# Mutating a minibinder against a peptidase M15A domain protein

The target is a peptidase M15A C-terminal domain-containing protein, possibly represented here by a single domain. Its binding site spans strands, helices and loops and is rich in charged side chains.

Target sequence: MTKNFSYFEMIKSSTADRMGVSNEPTTEHVINLVNLCNFILQPVREQFGPIRISSGYRSPALNAKIGGSKTSQHCNGEAADFESSRVSNPDLARWIAKNLEFDQLILEFYDGKNPNSGWVHCSYKKDGNNRKSTLTALKVKGKTQYKKGLLS

Starting minibinder: MAEELIRMAEDILALIENPESPLSTIQTKVKAFRAYAEAIGYKSEDLDLYAVMALKSVNNLLNMEAKGNTDEELRQGYMRRLQDAVDDMLRALQ

Backbone model:
Amino acid sequence: MTKNFSYFEMIKSSTADRMGVSNEPTTEHVINLVNLCNFILQPVREQFGPIRISSGYRSPALNAKIGGSKTSQHCNGEAADFESSRVSNPDLARWIAKNLEFDQLILEFYDGKNPNSGWVHCSYKKDGNNRKSTLTALKVKGKTQYKKGLLS
Amino acid sequence: MAEELIRMAEDILALIENPESPLSTIQTKVKAFRAYAEAIGYKSEDLDLYAVMALKSVNNLLNMEAKGNTDEELRQGYMRRLQDAVDDMLRALQ
Repeated sequence: MTKNFSYFEMIKSSTADRMGVSNEPTTEHVINLVNLCNFILQPVREQFGPIRISSGYRSPALNAKIGGSKTSQHCNGEAADFESSRVSNPDLARWIAKNLEFDQLILEFYDGKNPNSGWVHCSYKKDGNNRKSTLTALKVKGKTQYKKGLLS
Repeated sequence: MAEELIRMAEDILALIENPESPLSTIQTKVKAFRAYAEAIGYKSEDLDLYAVMALKSVNNLLNMEAKGNTDEELRQGYMRRLQDAVDDMLRALQ
């Protein structure tokens, strides 16, 4: 993909392996992943040092098994979930919002208090139709609620 | 050299796979892993990244317990992240 992000790292899933579910991308999904790495993940890695990709590409079957949205951008290779070992999730998300072009940026399950709660989700569209949409996902009485913007 | 680190990571993974294991025991073992790697001078940027991520995941699970948060979807998300991180620790030690 790029200097610090391999094909294997963007495709690997212990969950898929445990469930016996295929997680193989198409050629177009791989092209999307290359662009995601070039325009989002590599710049973040260069700014903050090592980041861990907890979820990259998800096949439709894998995505369904973990309860993901059936329109998830992970299923197109356009999104990744990641965290830094060196900066908090809110600070990571704020830097991306300020400095990069992206389609959707979500501060996932941030509890408003613990800066290490949740993770960061970011998507990139290679065709230039990037929305720069920012959201915070919260759990309210067992349901996911999305608030506009990056909650502080 | 790396043999003890491999054994420690295997022990952590076994604890994660056992639903009876206390989360505080898993946390302690991840902390001990990191402390031992540092003490013997085992330098690997990737290994420490994965251990930090394992620690963040188990800390989030412990915080859910402390708050009485019973959201099973969120708990499973952190459990998957914990297990994945320890798998990566083992992979990095090969």

The 94-residue binder engages this site mainly through helices 3 and 4. All structures and binding changes described here are computational predictions, not experimental observations. Each variant mutates the current lead, initially the starting binder.

## R81M + D88Q

On helix 4, binder R81 forms a salt bridge with target D81, hydrogen-bonds to S54 and rests against W119. Binder D88 pairs with target K12 and R52. In silico, affinity declines sharply relative to the current lead. The variant cannot be placed reliably on the target, so lost charge pairing is only a plausible explanation.

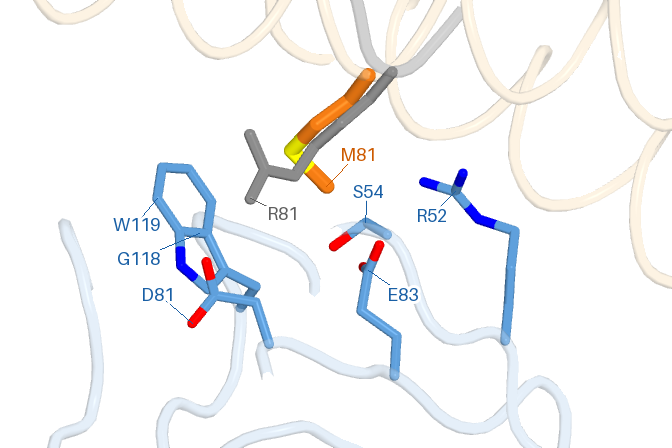
R81M near target S54, D81 and W119, with the old side chain gray, the new one orange and target residues blue. The close-ups each come from a single predicted structure, whose polar contacts are dashed; some don't hold up in repeat predictions, and the text doesn't count them.

## D71M + R81L

Binder loop residue D71 pairs with target K139, while R81 pairs with target D81. Predicted association deteriorates. M71 still touches target K139 and L81 touches W119, but neither nonpolar side chain can form a salt bridge, which probably explains the decline.

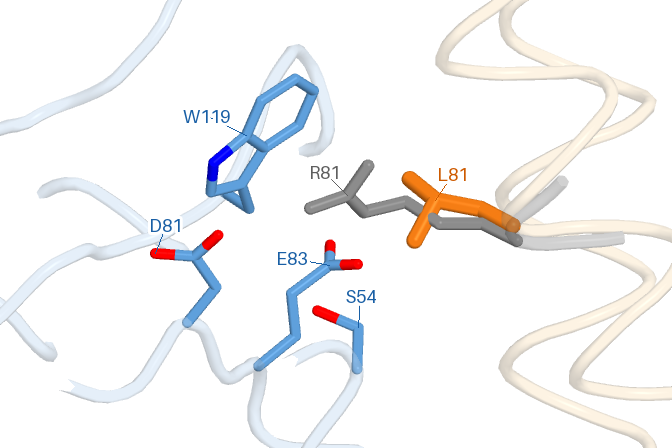
R81L beside target S54, D81, E83 and W119.

## E45I + R81V

Binder E45, on helix 3, pairs with target R45 and R86, and R81 reaches target S54, D81 and W119. Against the current lead, computed binding is far worse. I45 retains only packing against target P50, and V81 merely grazes R52 and S54. Either lost charge could contribute.

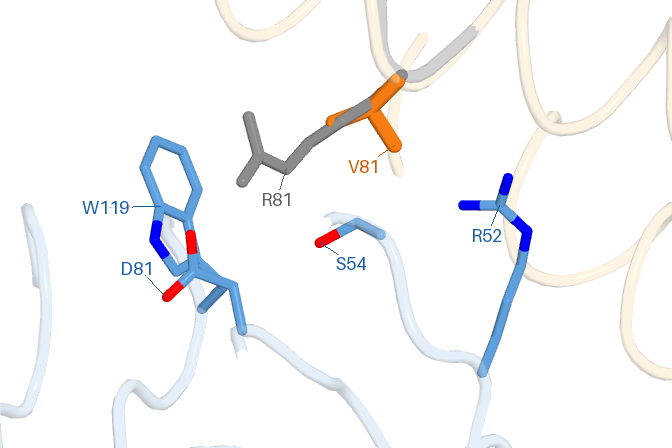
R81V with target R52, S54, D81 and W119.

## R81K + Q83D

Binder R81 bonds to target S54 and D81, and Q83 lies against target R18. When these mutations are applied, binding is expected to weaken greatly. K81 keeps target W119 but pairs with E83 instead, while D83 has no stable partner. Positive charge alone may not replace arginine's branched hydrogen-bonding group, although Q83D confounds the comparison.

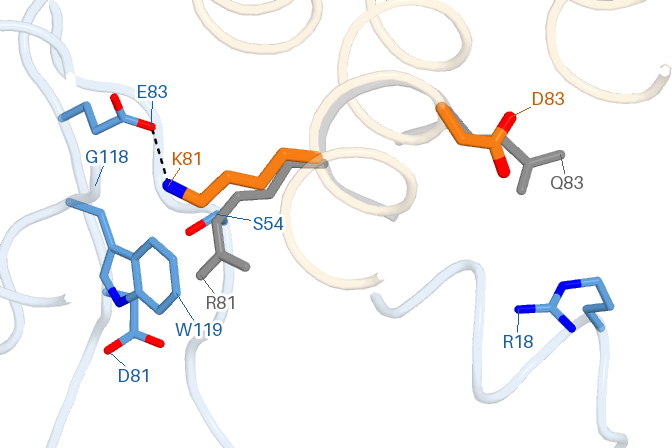
R81K + Q83D with target R18, D81, E83 and W119.

## N60Y + D71S

On helix 3, binder N60 hydrogen-bonds to the target's N116 backbone, while D71 pairs with target K139. Modelled affinity falls steeply. Y60 shifts to target D111 and S117, S71 disengages, and binder K67 loses its bridge to D111. The bulky ring may disturb this polar edge.

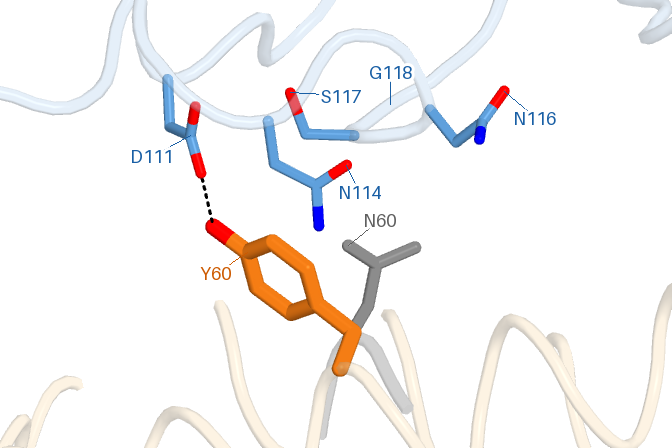
N60Y near target D111, N116 and S117.

## M1S + G77Q

Neither the binder's terminal M1 nor G77, on helix 4, touches the target consistently. Predicted association improves, and this variant becomes the current lead. Q77 rests against target W119, while S1 remains unengaged. Added packing and glutamine's greater helix propensity are plausible causes, though neither mutation is tested alone.

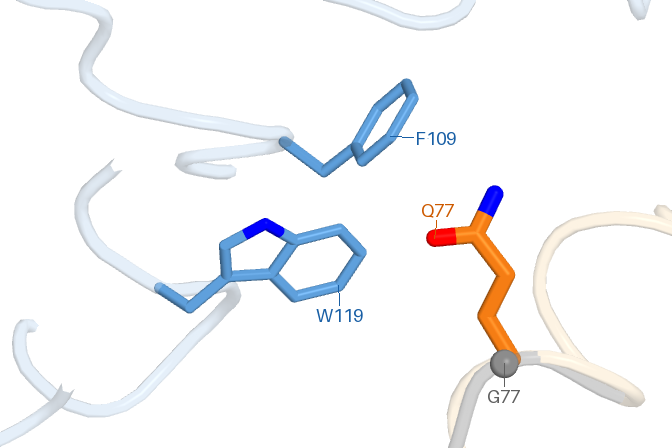
G77Q beside target F109 and W119.

## A37K + Q83R

Binder A37, on helix 2, has no stable target contact, whereas Q83 now hydrogen-bonds to target R18. Computed binding is about equivalent, so the current lead stays. K37 is also unengaged, and R83 lies against R18 despite their like charges. Packing may offset the repulsion.

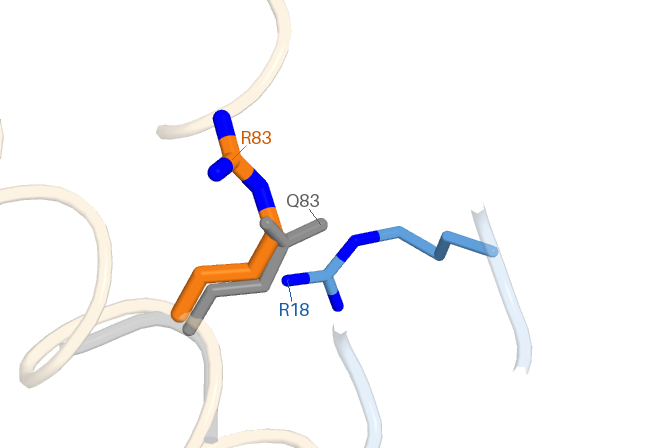
Q83R next to target R18.

## K56R + Q83R

On helix 3, binder K56 pairs with target E83, bonds to the S84 backbone and touches N116. Binder Q83 contacts target R18. Binding is expected to persist roughly unchanged, and the variant is set aside. R56 keeps lysine's contacts and adds a hydrogen bond to N116, while R83 loses glutamine's bond to R18. These effects may cancel, or both may be small.

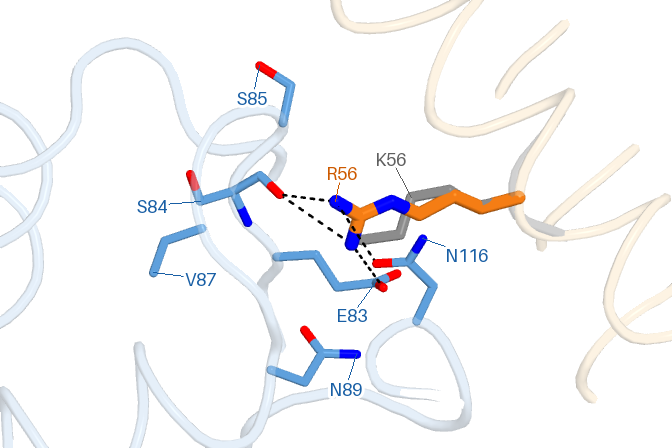
K56R with target E83, S84 and N116.

## M53V + N60Q

Binder M53, on helix 3, lies across target R52, E83, S84 and S85, and N60 bonds to the target's N116 backbone. In silico, affinity drops sharply. V53 no longer reaches S84 or S85, and Q60 trades the backbone bond for contact with target S117. Side-chain length may matter at both positions.

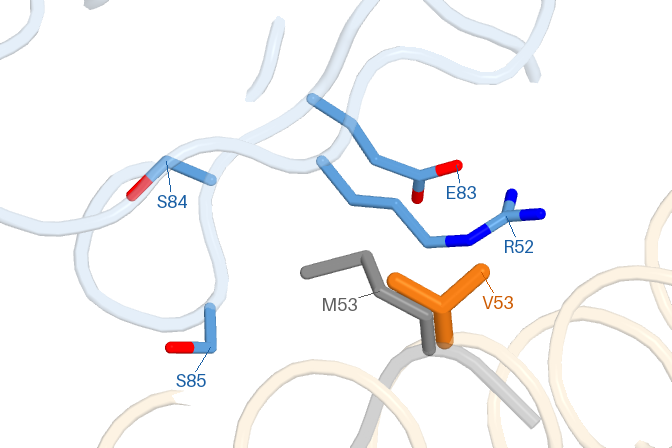
M53V against target R52, E83, S84 and S85.

## K56R + L82A

Binder K56 contacts target E83, S84 and N116, while L82, on helix 4, has no lasting target partner. Modelled association improves, making this the current lead. R56 again adds a hydrogen bond to N116, and A82 stays unengaged. Because K56R gives no gain alongside Q83R, that bond alone does not settle the explanation, and L82A may act indirectly.

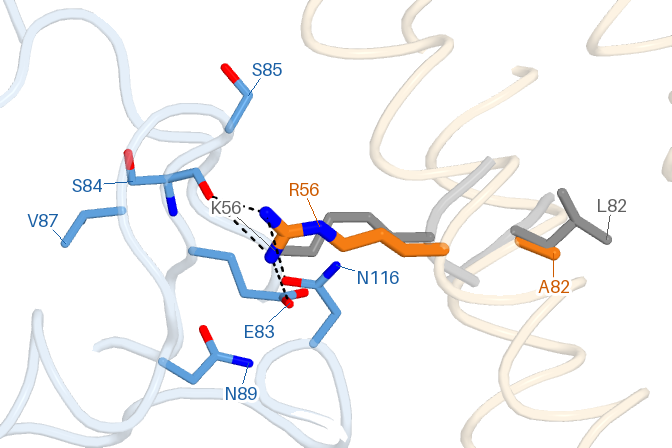
K56R + L82A, with target E83, S84 and N116.

## L49D + R56K

Binder L49, on helix 3, nestles against target P50, I51 and R52, and R56 bonds to target N116. Compared with the current lead, predicted binding is far worse. D49 gains polar contacts with target S85 and R86 but leaves I51 and R52, while K56 loses the N116 hydrogen bond. The new contacts may not repay lost packing and the cost of desolvating aspartate.

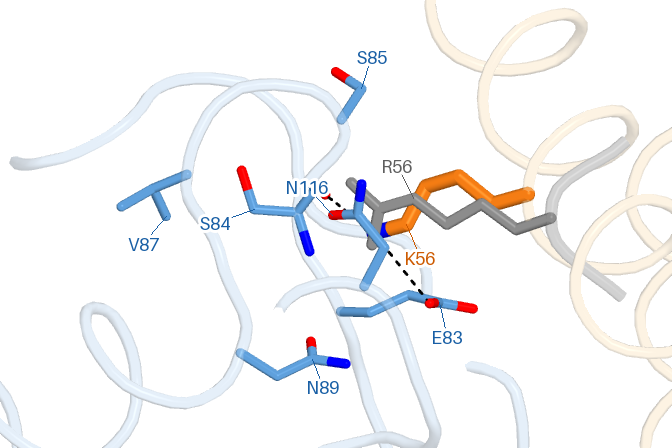
R56K near target E83, S84 and N116.

## Q77A + R81V

Binder Q77 and R81 both touch target W119, and R81 also bonds to target S54 and D81. Binding is expected to weaken. A77 still meets W119, but V81 only brushes target R52 and S54, suggesting again that arginine's reach and polar bonds matter.

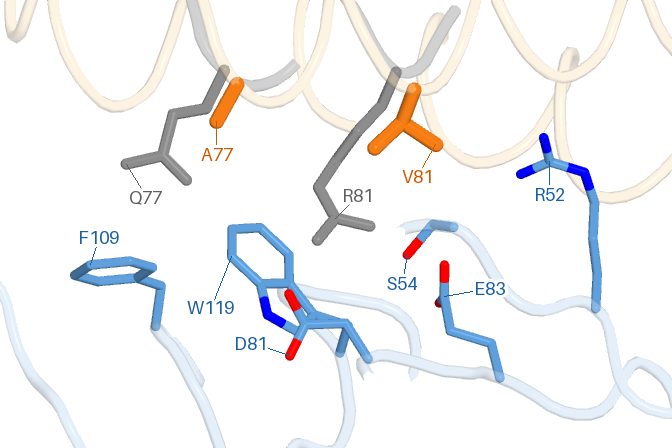
Q77A + R81V with target S54, D81 and W119.

## D88E + R91V

Late in helix 4, binder D88 pairs with target K12 and R52, and R91 leans on target F8, close to K12. Computed affinity declines. E88 keeps only the R52 bridge, and V91 disengages. These losses apparently outweigh any relief from repulsion by K12.

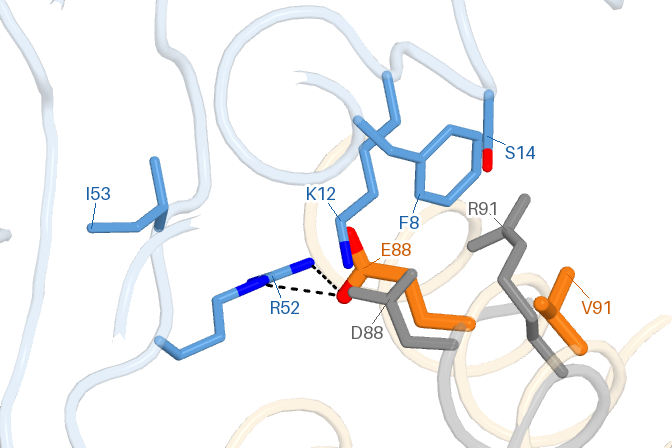
D88E + R91V near target F8, K12 and R52.

## N60Q + R91V

Binder N60 bonds to the target's N116 backbone, and R91 contacts target F8. Predicted association worsens. Both interactions disappear, and Q60 meets target S117. As in the other position 60 variants, binder K67 loses its bridge to target D111, which may add to the penalty.

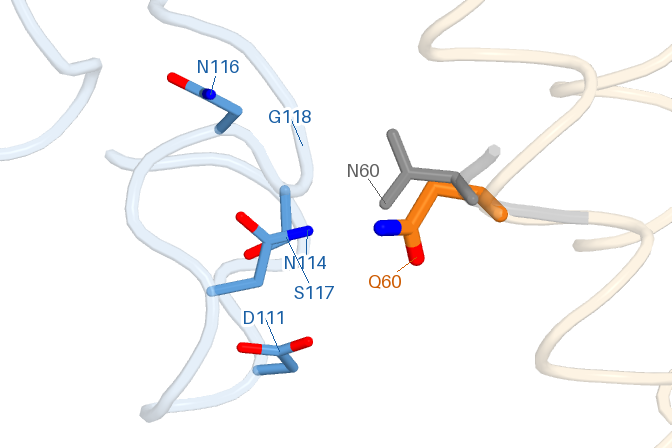
N60Q beside target D111, N116 and S117.

## R56T + D71I

Binder R56 and D71 form salt bridges with target E83 and K139, respectively. Set against the current lead, modelled binding is much poorer. T56 scarcely reaches target E83 or N116, and I71 touches K139 without complementing its charge. The missing ion pairs are the likely cause.

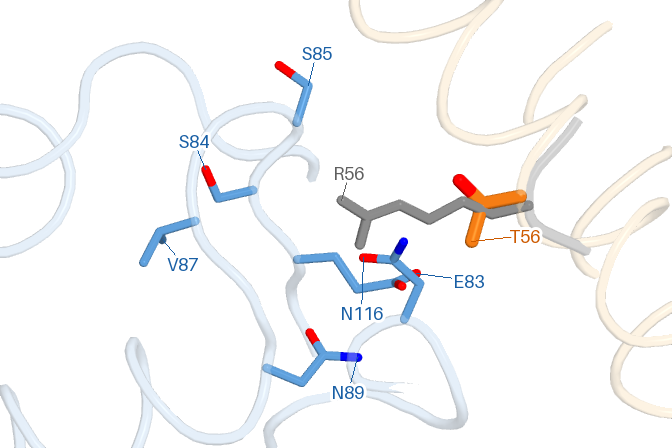
R56T with target E83, S84 and N116.

## M53Q + Y78A

Binder M53 spans target R52 and E83 through S85, while Y78, on helix 4, hydrogen-bonds to the target's G118 backbone. Binding is expected to weaken greatly. Q53 retains only R52 and E83, A78 disengages, and binder N60 and D84 lose backbone-mediated hydrogen bonds. The pair may loosen the wider interface.

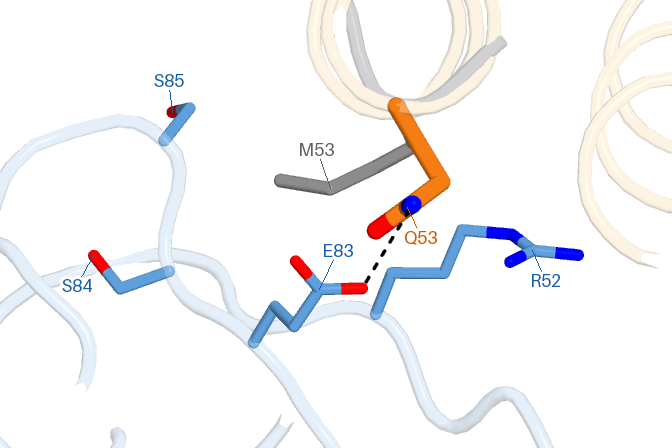
M53Q near target R52, E83, S84 and S85.

## M1S + K56R + G77Q + L82A

The best design carries these four mutations and is predicted to bind far better than the start, with a confidently modelled interface.

Final sequence: SAEELIRMAEDILALIENPESPLSTIQTKVKAFRAYAEAIGYKSEDLDLYAVMALRSVNNLLNMEAKGNTDEELRQQYMRRAQDAVDDMLRALQ

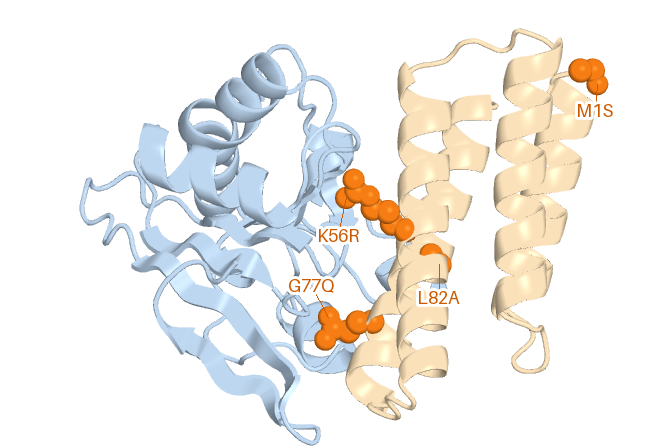
The final complex, with the target pale blue, the binder pale orange and side chains that differ from the start as orange spheres.

## What this target wants from a binder

The predictions favor charges matched in both sign and reach, although paired mutations leave individual contributions uncertain. Arginine suits binder position 81, facing target D81, S54 and W119. At position 56, arginine or lysine pairs with target E83, and arginine also bonds to N116. Acidic binder residues E45, D71 and D88 complement target R86, K139 and the K12/R52 pair, respectively.

For packing, the predictions favor binder L49 and M53 around target R52, Q77 against target W119, and R91 against target F8. Binder N60 and Y78 supply hydrogen bonds to the target's loop backbone. Binder positions 37 and 83 appear to tolerate positive charge.

The changes to avoid are replacing salt-bridge partners with uncharged residues, shortening or charging the hydrophobic side chains at 49 and 53, and assuming that a similar residue will fit. Variants carrying R81K, N60Q or D88E all lose predicted affinity.